# Nanobody changes at a cohesin domain interface

The target is a cohesin domain-containing protein from Chloroflexota.

Target sequence: MQGTHFTVSYHTAGNLAANHSFIFKVPFDCQLIGVSAAASNASSGILDVGYTGALEAYVLNMDVGDSSVAAILDEPGDFVDDNFPHIAALTNIICTLDYDGAGGTAASDFTLVLTFTEG

Starting nanobody, numbered sequentially rather than by an antibody scheme: QVQLAESGGGLVQPGGSLRLSCSASGGHFKHLIMGWYRQAPGKQRELVASIGPRSHHKTNYADSVKGRFTISRDNVEKRVYLEMNNLKPEDTAVYYCNADESREDYWGQGTQVTVSS

Computed backbone of the complex, before any changes:
């Protein structure tokens, strides 16, 4: 039986001047089934999602969207191992934003939403 | 580890065309940000074009090549291409394929492009 769906979200206001990390734990086993990311501008921002010791284990090089269209990863093939990642309880989940793609246009007003199922 | 190999460089007259190819092995190719850089003698290496991962259509071009160069990728064959049209002498450089994985850059050995009469 599929568990409940829930989301974790983050927002960082303003023009970003440095890379950002967003870190959290989920206290039960879960599966990551969606990642949505957007800035208020057409930026060069790049998002990775993983855990301590493997920062891109789930998502590698996700382009962020803009004020017109948010980016979304929502199919198994969008994730590194071609499957929705199973994540054990208390895994130290880390989302890492390269705010400007190493010399590109910095992201502004960044929003991130991760969608999970319990189980 | 990602291994990259470029091909397709050569000598061409001004106004001519070339197609560069980069083959990749290792890593998670479809999730890599791929790109082409170039370096002329005595100059710093500069971005020519980049292309985002997966089925994403996000591409970036240096102003000096917009409208003349087109980057593309084939995720099945693990190849990246640079179609160069209307070549000018100032396009003369060694062209390098680049891949970005885990904030590490991987580079090929380069292929020489020379635009001269």
């Amino acid at each position: 039986m599929q568990g409940t769906h829930f989301t974790v979200s983050y927002h960082t206001a303003g023009n970003l001047a440095a890379n950002h990390s967003f870190i959290f734990k989920v206290p039960f086993d879960c599966q990551l089934i969606g990642v949505s990311a957007a800035a208020s501008n057409a930026s060069s921002g790049i998002l990775d999602v993983g855990y301590t010791g493997a920062l891109e284990a789930y998502v590698l090089n996700m382009d962020v969207g803009d004020s017109s269209v948010a980016a979304i990863l929502d199919e198994p093939g969008d994730f590194v191992d071609d499957n929705f990642p199973h994540i054990a309880a208390l895994t130290n989940i880390i989302c890492t934003l390269d705010y400007d793609g190493a010399g590109g246009t910095a992201a502004s007003d960044f929003t991130l939403v991760l969608t999970f199922t319990e189980g | 580890q990602v291994q990259l190999a470029e091909s397709g460089g050569g000598l061409v007259q001004p106004g001519g065309s070339l197609r560069l190819s980069c083959s990749a092995s290792g890593g998670h190719f479809k999730h890599l940000i791929m790109g082409w850089y170039r370096q002329a003698p005595g100059k710093q290496r500069e971005l020519v074009a980049s292309i985002g991962p997966r089925s994403h259509h996000k591409t970036n071009y240096a102003d000096s090549v917009k409208g003349r160069f087109t980057i593309s990728r084939d995720n099945v064959e693990k190849r990246v291409y640079l179609e160069m049209n209307n070549l000018k002498p100032e396009d003369t450089a060694v062209y390098y394929c680049n891949a970005d994985e885990s904030r590490e850059d991987y580079w090929g050995q380069g292929t020489q492009v020379t635009v001269s009469s």

All structures and effects here are computed predictions, unconfirmed by experiment.

## Binder CDR3 and CDR2

Problem: Determine whether the E101→Y variant retains, exceeds, or falls short of the starting nanobody's predicted binding.

Solution: It exceeds it. In CDR3, E101 only rests against target L60. Tyrosine keeps that contact and also packs against and hydrogen-bonds to target E56. A neutral ring probably suits this mixed greasy and acidic patch better than another carboxylate. The variant becomes the parent sequence, on which further changes build.

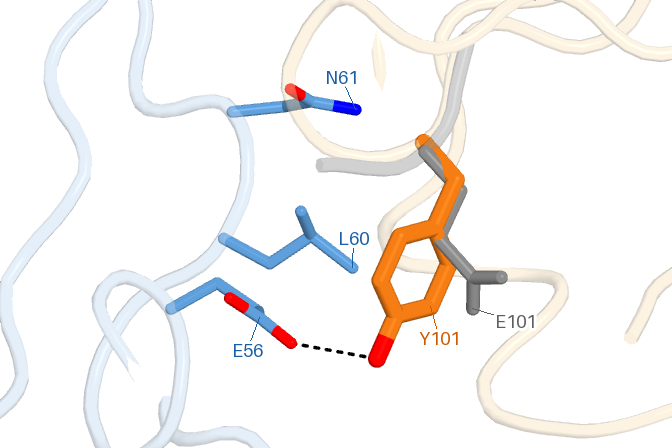
E101→Y beside target E56, L60 and N61, with the old side chain gray, the new one orange and target residues blue. Each close-up shows one of several predicted models, with close polar atoms joined by dashes; the discussion ignores those that don't recur across predictions.

Problem: Classify the effect of K58→R on modelled affinity: enhancing, neutral, or detrimental?

Solution: Neutral. The CDR2 lysine hydrogen-bonds to the backbone of target S43 and lies against D63. Arginine does both, and adds a salt bridge to D63, a backbone bond to G45 and packing on S44. These extra contacts bring no clear predicted gain, so K58 stays.

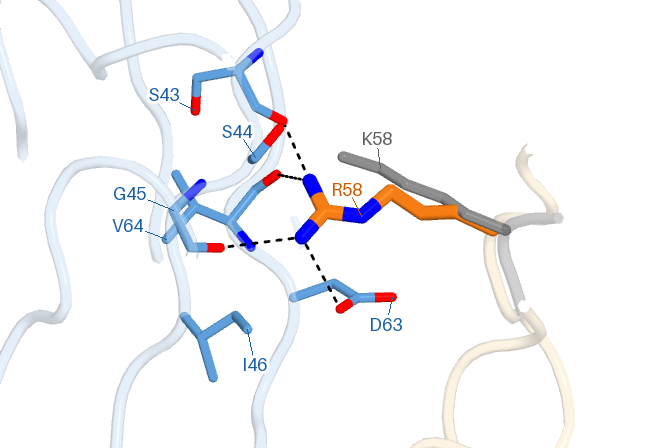
K58→R near target S43, S44, G45 and D63.

## Binder CDR1 and CDR2

Problem: Indicate whether K30→W raises, lowers, or preserves predicted binding.

Solution: It lowers it sharply. In CDR1, K30 bonds to the backbone of target G77 and forms a salt bridge with D82. Tryptophan keeps the backbone bond but has no charge to offer D82, a likely cause of the drop. Binder H28 also loses its hydrogen bond to the backbone of target V80.

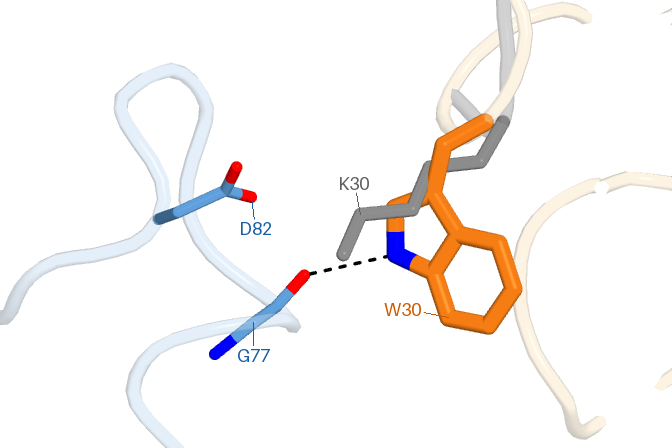
K30→W near target G77 and D82.

Problem: After P53→W, is predicted binding up, down, or flat?

Solution: Down. The CDR2 proline sits against target N61. Tryptophan adds packing on D78 and bonds to the L60 and N61 backbones, but binder R54 loses those very contacts and bonds to the backbone of target I72 instead. The large ring appears to displace a useful neighbor.

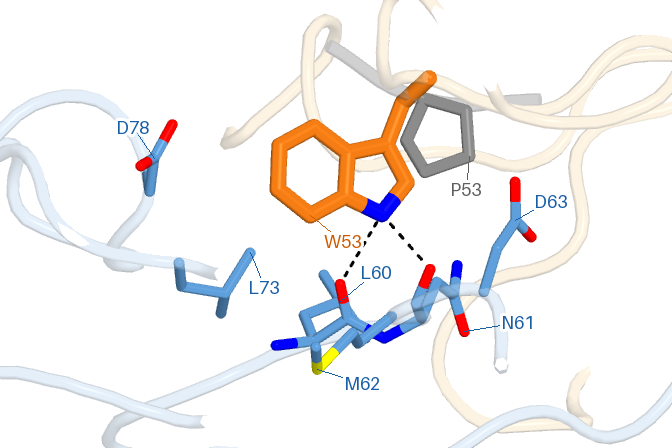
P53→W near target L60, N61 and D78.

Problem: Is the I33→N variant predicted to bind worse than the parent sequence?

Solution: Yes, worse. I33, in CDR1, packs against target I46 and N61, whereas asparagine only grazes them. A polar amide is probably a poor substitute for a branched hydrocarbon next to I46.

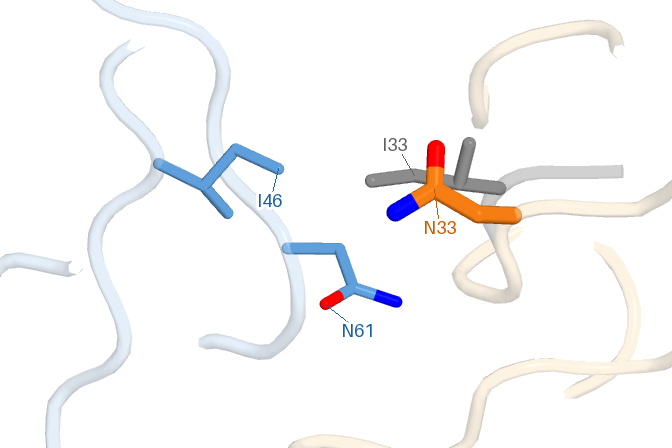
I33→N near target I46 and N61.

## Around target N61, D48 and D98

Problem: Determine whether a variant with P53→E, D100→T and R103→S retains, exceeds, or falls short of the parent's predicted binding.

Solution: It falls far short. In the parent, P53 touches target N61, the backbone of D100 bonds to that same residue, and R103 pairs with target D48 while lying against D98. The variant cannot be placed reliably on the target, so its contacts are unknown and no single change can be blamed.

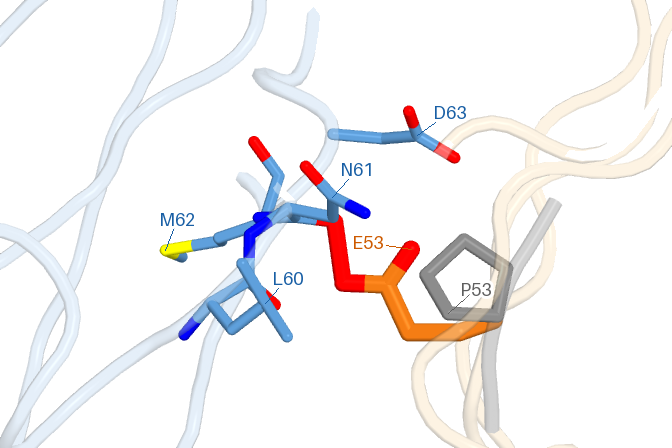
P53→E near target L60, N61, M62 and D63.

Problem: Is R103→F enhancing, neutral, or detrimental to computed affinity?

Solution: Detrimental. Phenylalanine at this CDR3 position packs on target T96 and D98 but gives up arginine's salt bridge with D48. Binder K58 and S102 also lose packing on target D63 and E56, respectively. These acidic strands seem to prefer a positive charge to a nonpolar ring.

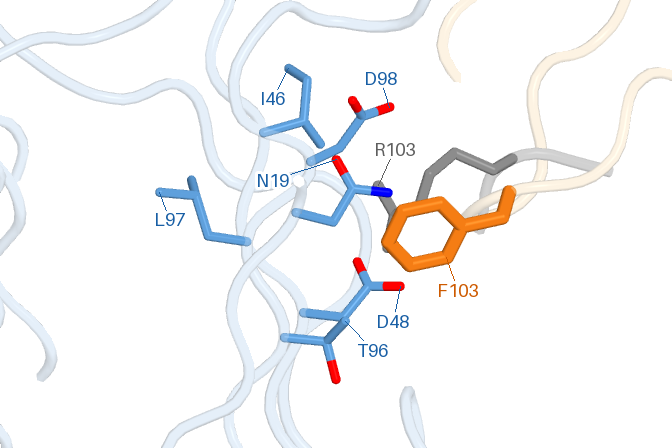
R103→F near target D48, T96 and D98.

Problem: Indicate whether S102→T raises, lowers, or preserves modelled binding.

Solution: It lowers it. The CDR3 serine hydrogen-bonds to target D48 and touches E56, and threonine keeps only the E56 contact. Binder Y101 loses its hold on E56, and H28 its bond to target V80. The added methyl group may crowd the loop.

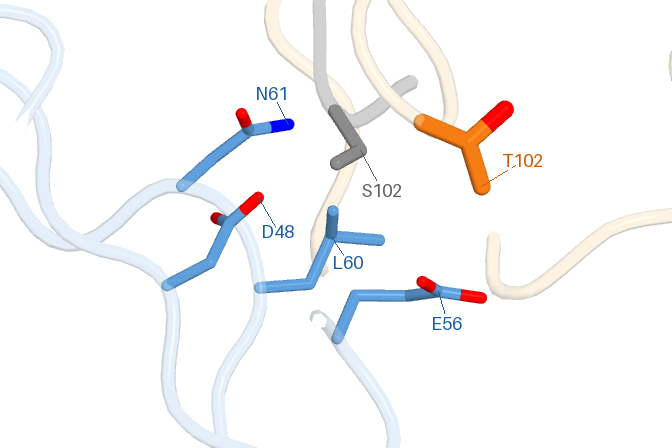
S102→T near target D48 and E56.

Problem: Up, down, or flat: where does predicted binding go after D100→R?

Solution: Up. The CDR3 aspartate contributes only a bond from its backbone to target N61. Arginine keeps this, packs on target I46, forms a salt bridge with D98 and bonds to the backbone of target G101. Its reach and positive charge evidently outweigh the packing that binder K58 and S102 lose on target D63 and E56. R100 joins Y101 in the parent sequence.

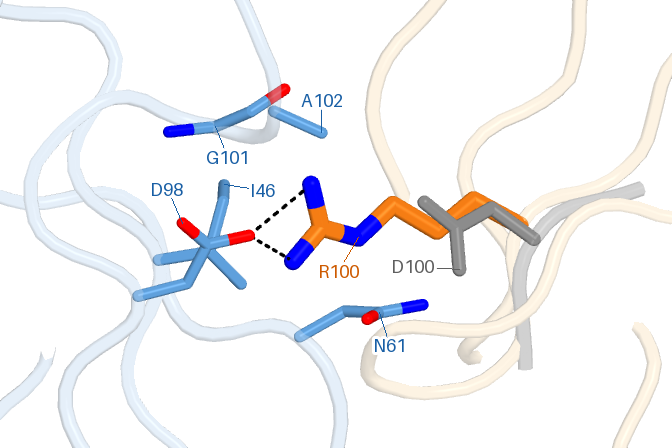
D100→R near target I46, N61, D98 and G101.

Problem: Is a variant with S102→G, E104→T and D105→N expected to bind worse than the parent sequence?

Solution: No, it is predicted to bind better. Glycine keeps the backbone bond to target N61 that S102 makes in this parent, but loses the bond to D48. Binder Y101 also loses its hydrogen bond to target E56. Positions 104 and 105 make no lasting contact before or after, so contacts do not explain the gain. Shedding negative charge near an acidic target may help, as may glycine's flexibility, but the effects cannot be separated. All three changes enter the parent sequence.

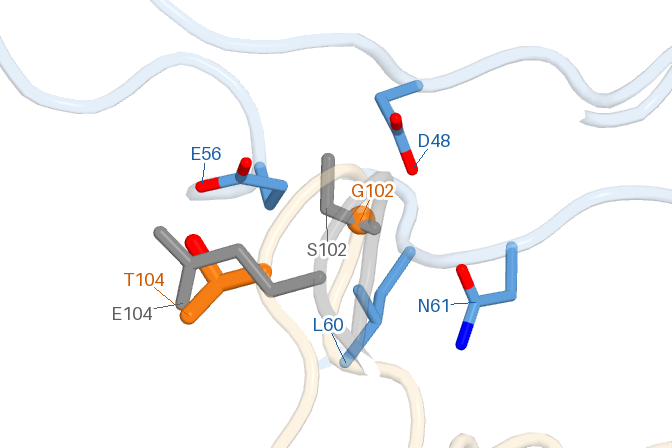
S102→G and E104→T, with target D48, E56, L60 and N61.

## Around target I46 and L60

Problem: With CDR3 now altered, does I33→N retain, exceed, or fall short of the parent's predicted binding?

Solution: It falls short. Isoleucine's packing on target I46 and N61 again gives way to glancing contact, now also with D63. The repeat suggests that the remodelled CDR3 does not relieve the need for nonpolar packing here.

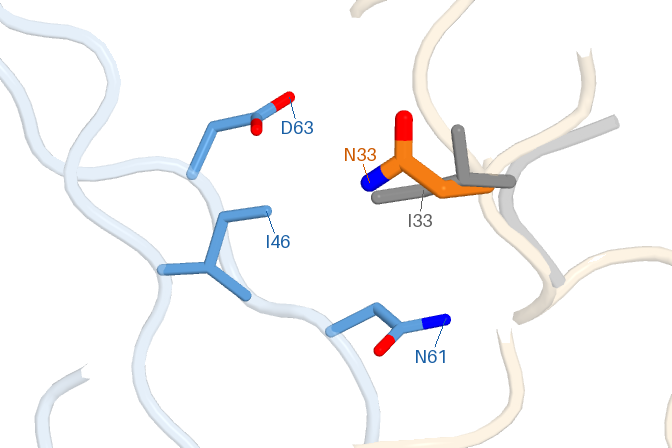
I33→N near target I46, N61 and D63.

Problem: Classify the effect of L32→F on predicted affinity: enhancing, neutral, or detrimental?

Solution: Detrimental. The CDR1 leucine only brushes target L60 and N61, while phenylalanine packs against L60. That closer contact does not account for the decline, although a bulkier residue might disturb the loop's own shape.

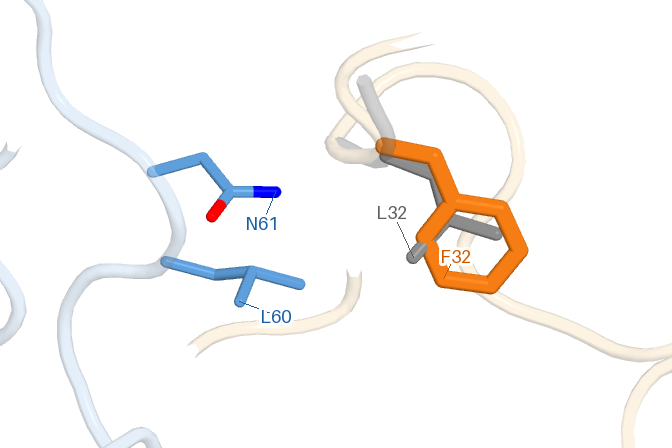
L32→F near target L60 and N61.

Problem: Indicate whether I33→K, P53→I and Y101→N together raise, lower, or preserve computed binding.

Solution: They lower it greatly. K33 still packs on target I46 but no longer on N61. I53 has only a faint touch where proline sat against N61, and N101 lacks tyrosine's packing on E56 and L60. Binder H28 also lets go of target V80, and H31 of D78. The loosening spans all three loops and cannot be assigned to one change.

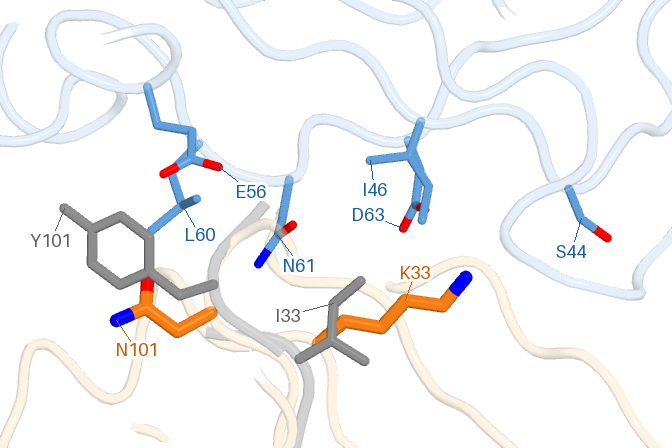
I33→K and Y101→N near target I46, E56, L60 and N61.

Problem: After R100→W, Y101→W and G102→R, is modelled binding up, down, or flat?

Solution: Far down. W100 merely skims target N61, giving up arginine's backbone bond there, its packing on I46 and D98, and the D98 salt bridge. W101 keeps target L60 but not E56. R102 gains a salt bridge with E56 but lacks glycine's backbone bond to N61. Together, these large side chains may prevent CDR3 from seating closely.

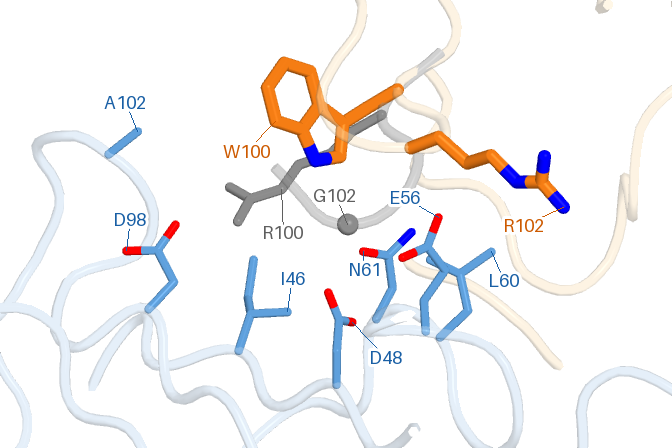
R100→W and G102→R near target I46, E56, N61 and D98.

## Around target E56 and the G77–D82 stretch

Problem: Is a variant with K30→H, I33→E and Y101→S predicted to bind worse than the parent sequence?

Solution: Yes, far worse. H30 offers target D82 a hydrogen bond in place of a salt bridge and loses the G77 backbone bond. E33 hardly reaches target I46 and N61, and S101 is too short to match tyrosine's packing on E56 and L60. Binder H28 loses its bond to target V80 too. Any of these losses could contribute.

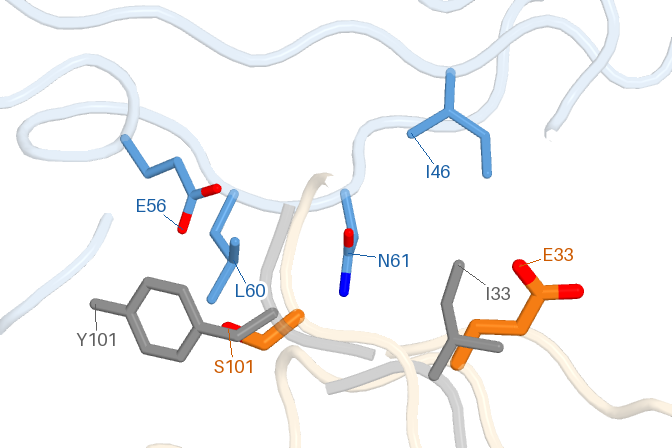
Y101→S and I33→E near target I46, E56, L60 and N61.

Problem: Determine whether the G102→D variant retains, exceeds, or falls short of the parent's predicted binding.

Solution: It falls short. Aspartate touches target E56 but puts a negative charge close to both E56 and D48, where repulsion is likely. Glycine's backbone bond to target N61 disappears, as does the bond from binder H28 to target V80.

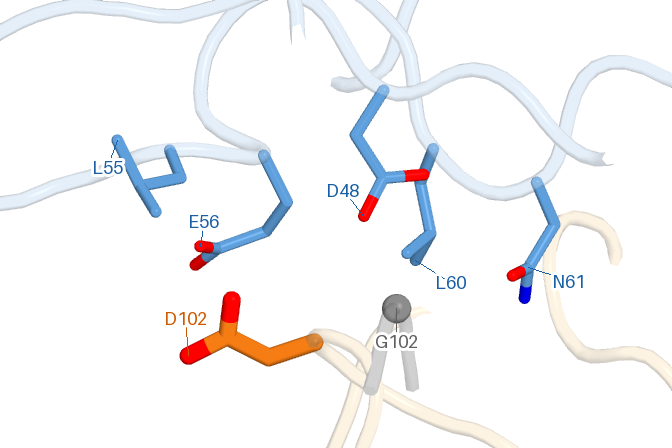
G102→D near target D48, E56 and N61.

Problem: Is H31→S enhancing, neutral, or detrimental to modelled affinity?

Solution: Detrimental. This CDR1 histidine nestles against target L60, D78, F79 and V80 and bonds to the F79 backbone. Serine retains only the L60 contact and the bond from its own backbone to N61, and binder R54 loses target D78. New contacts from binder H28 to target D82 and from K30 to G77 apparently cannot replace the ring.

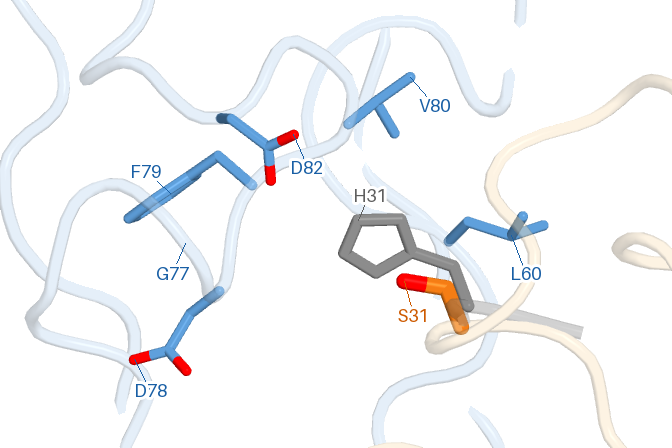
H31→S near target L60, D78, F79 and V80.

## What this target wants from a binder

The best design carries D100→R, E101→Y, S102→G, E104→T and D105→N. It is predicted to bind far better than the starting nanobody, with a confidently modelled interface.

Final sequence: QVQLAESGGGLVQPGGSLRLSCSASGGHFKHLIMGWYRQAPGKQRELVASIGPRSHHKTNYADSVKGRFTISRDNVEKRVYLEMNNLKPEDTAVYYCNARYGRTNYWGQGTQVTVSS

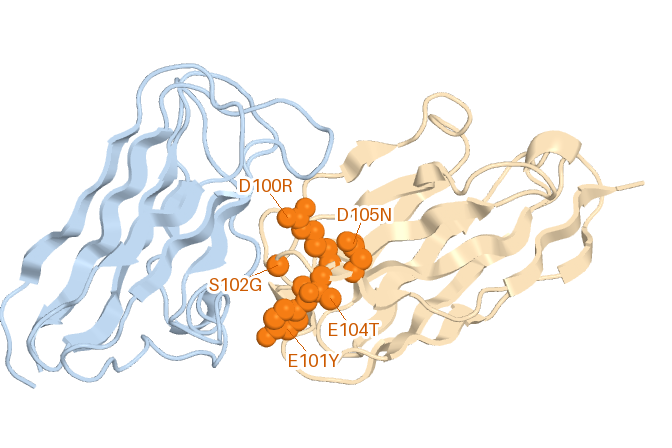
The final complex, with the target pale blue, the binder pale orange and side chains that differ from the start as orange spheres.

The predictions favor a binder that gathers around target L60 and N61 and meets the nearby acids with positive charge. In CDR1, they favor lysine at 30 for target D82, a histidine ring at 31 against L60 and D78–V80, and nonpolar isoleucine at 33 against I46, with H28 resting on V80. In CDR2, compact P53 appears to leave R54 room to bond to the backbone of target L60 and N61. Position 58 accepts lysine or arginine.

In CDR3, they favor arginine at 100 for target I46 and D98, tyrosine at 101 across E56 and L60, and a small residue at 102. Arginine beats phenylalanine at 103, though in the final model it rests on target N19 rather than pairing with D48. Neutral residues at 104 and 105 are supported only in combination with G102.

The predictions argue against acid at 102, polar residues at 33, a small residue at 31, and large aromatic rings at 30, 32 or 53. Added contacts are not enough on their own, especially when they displace a neighbor's.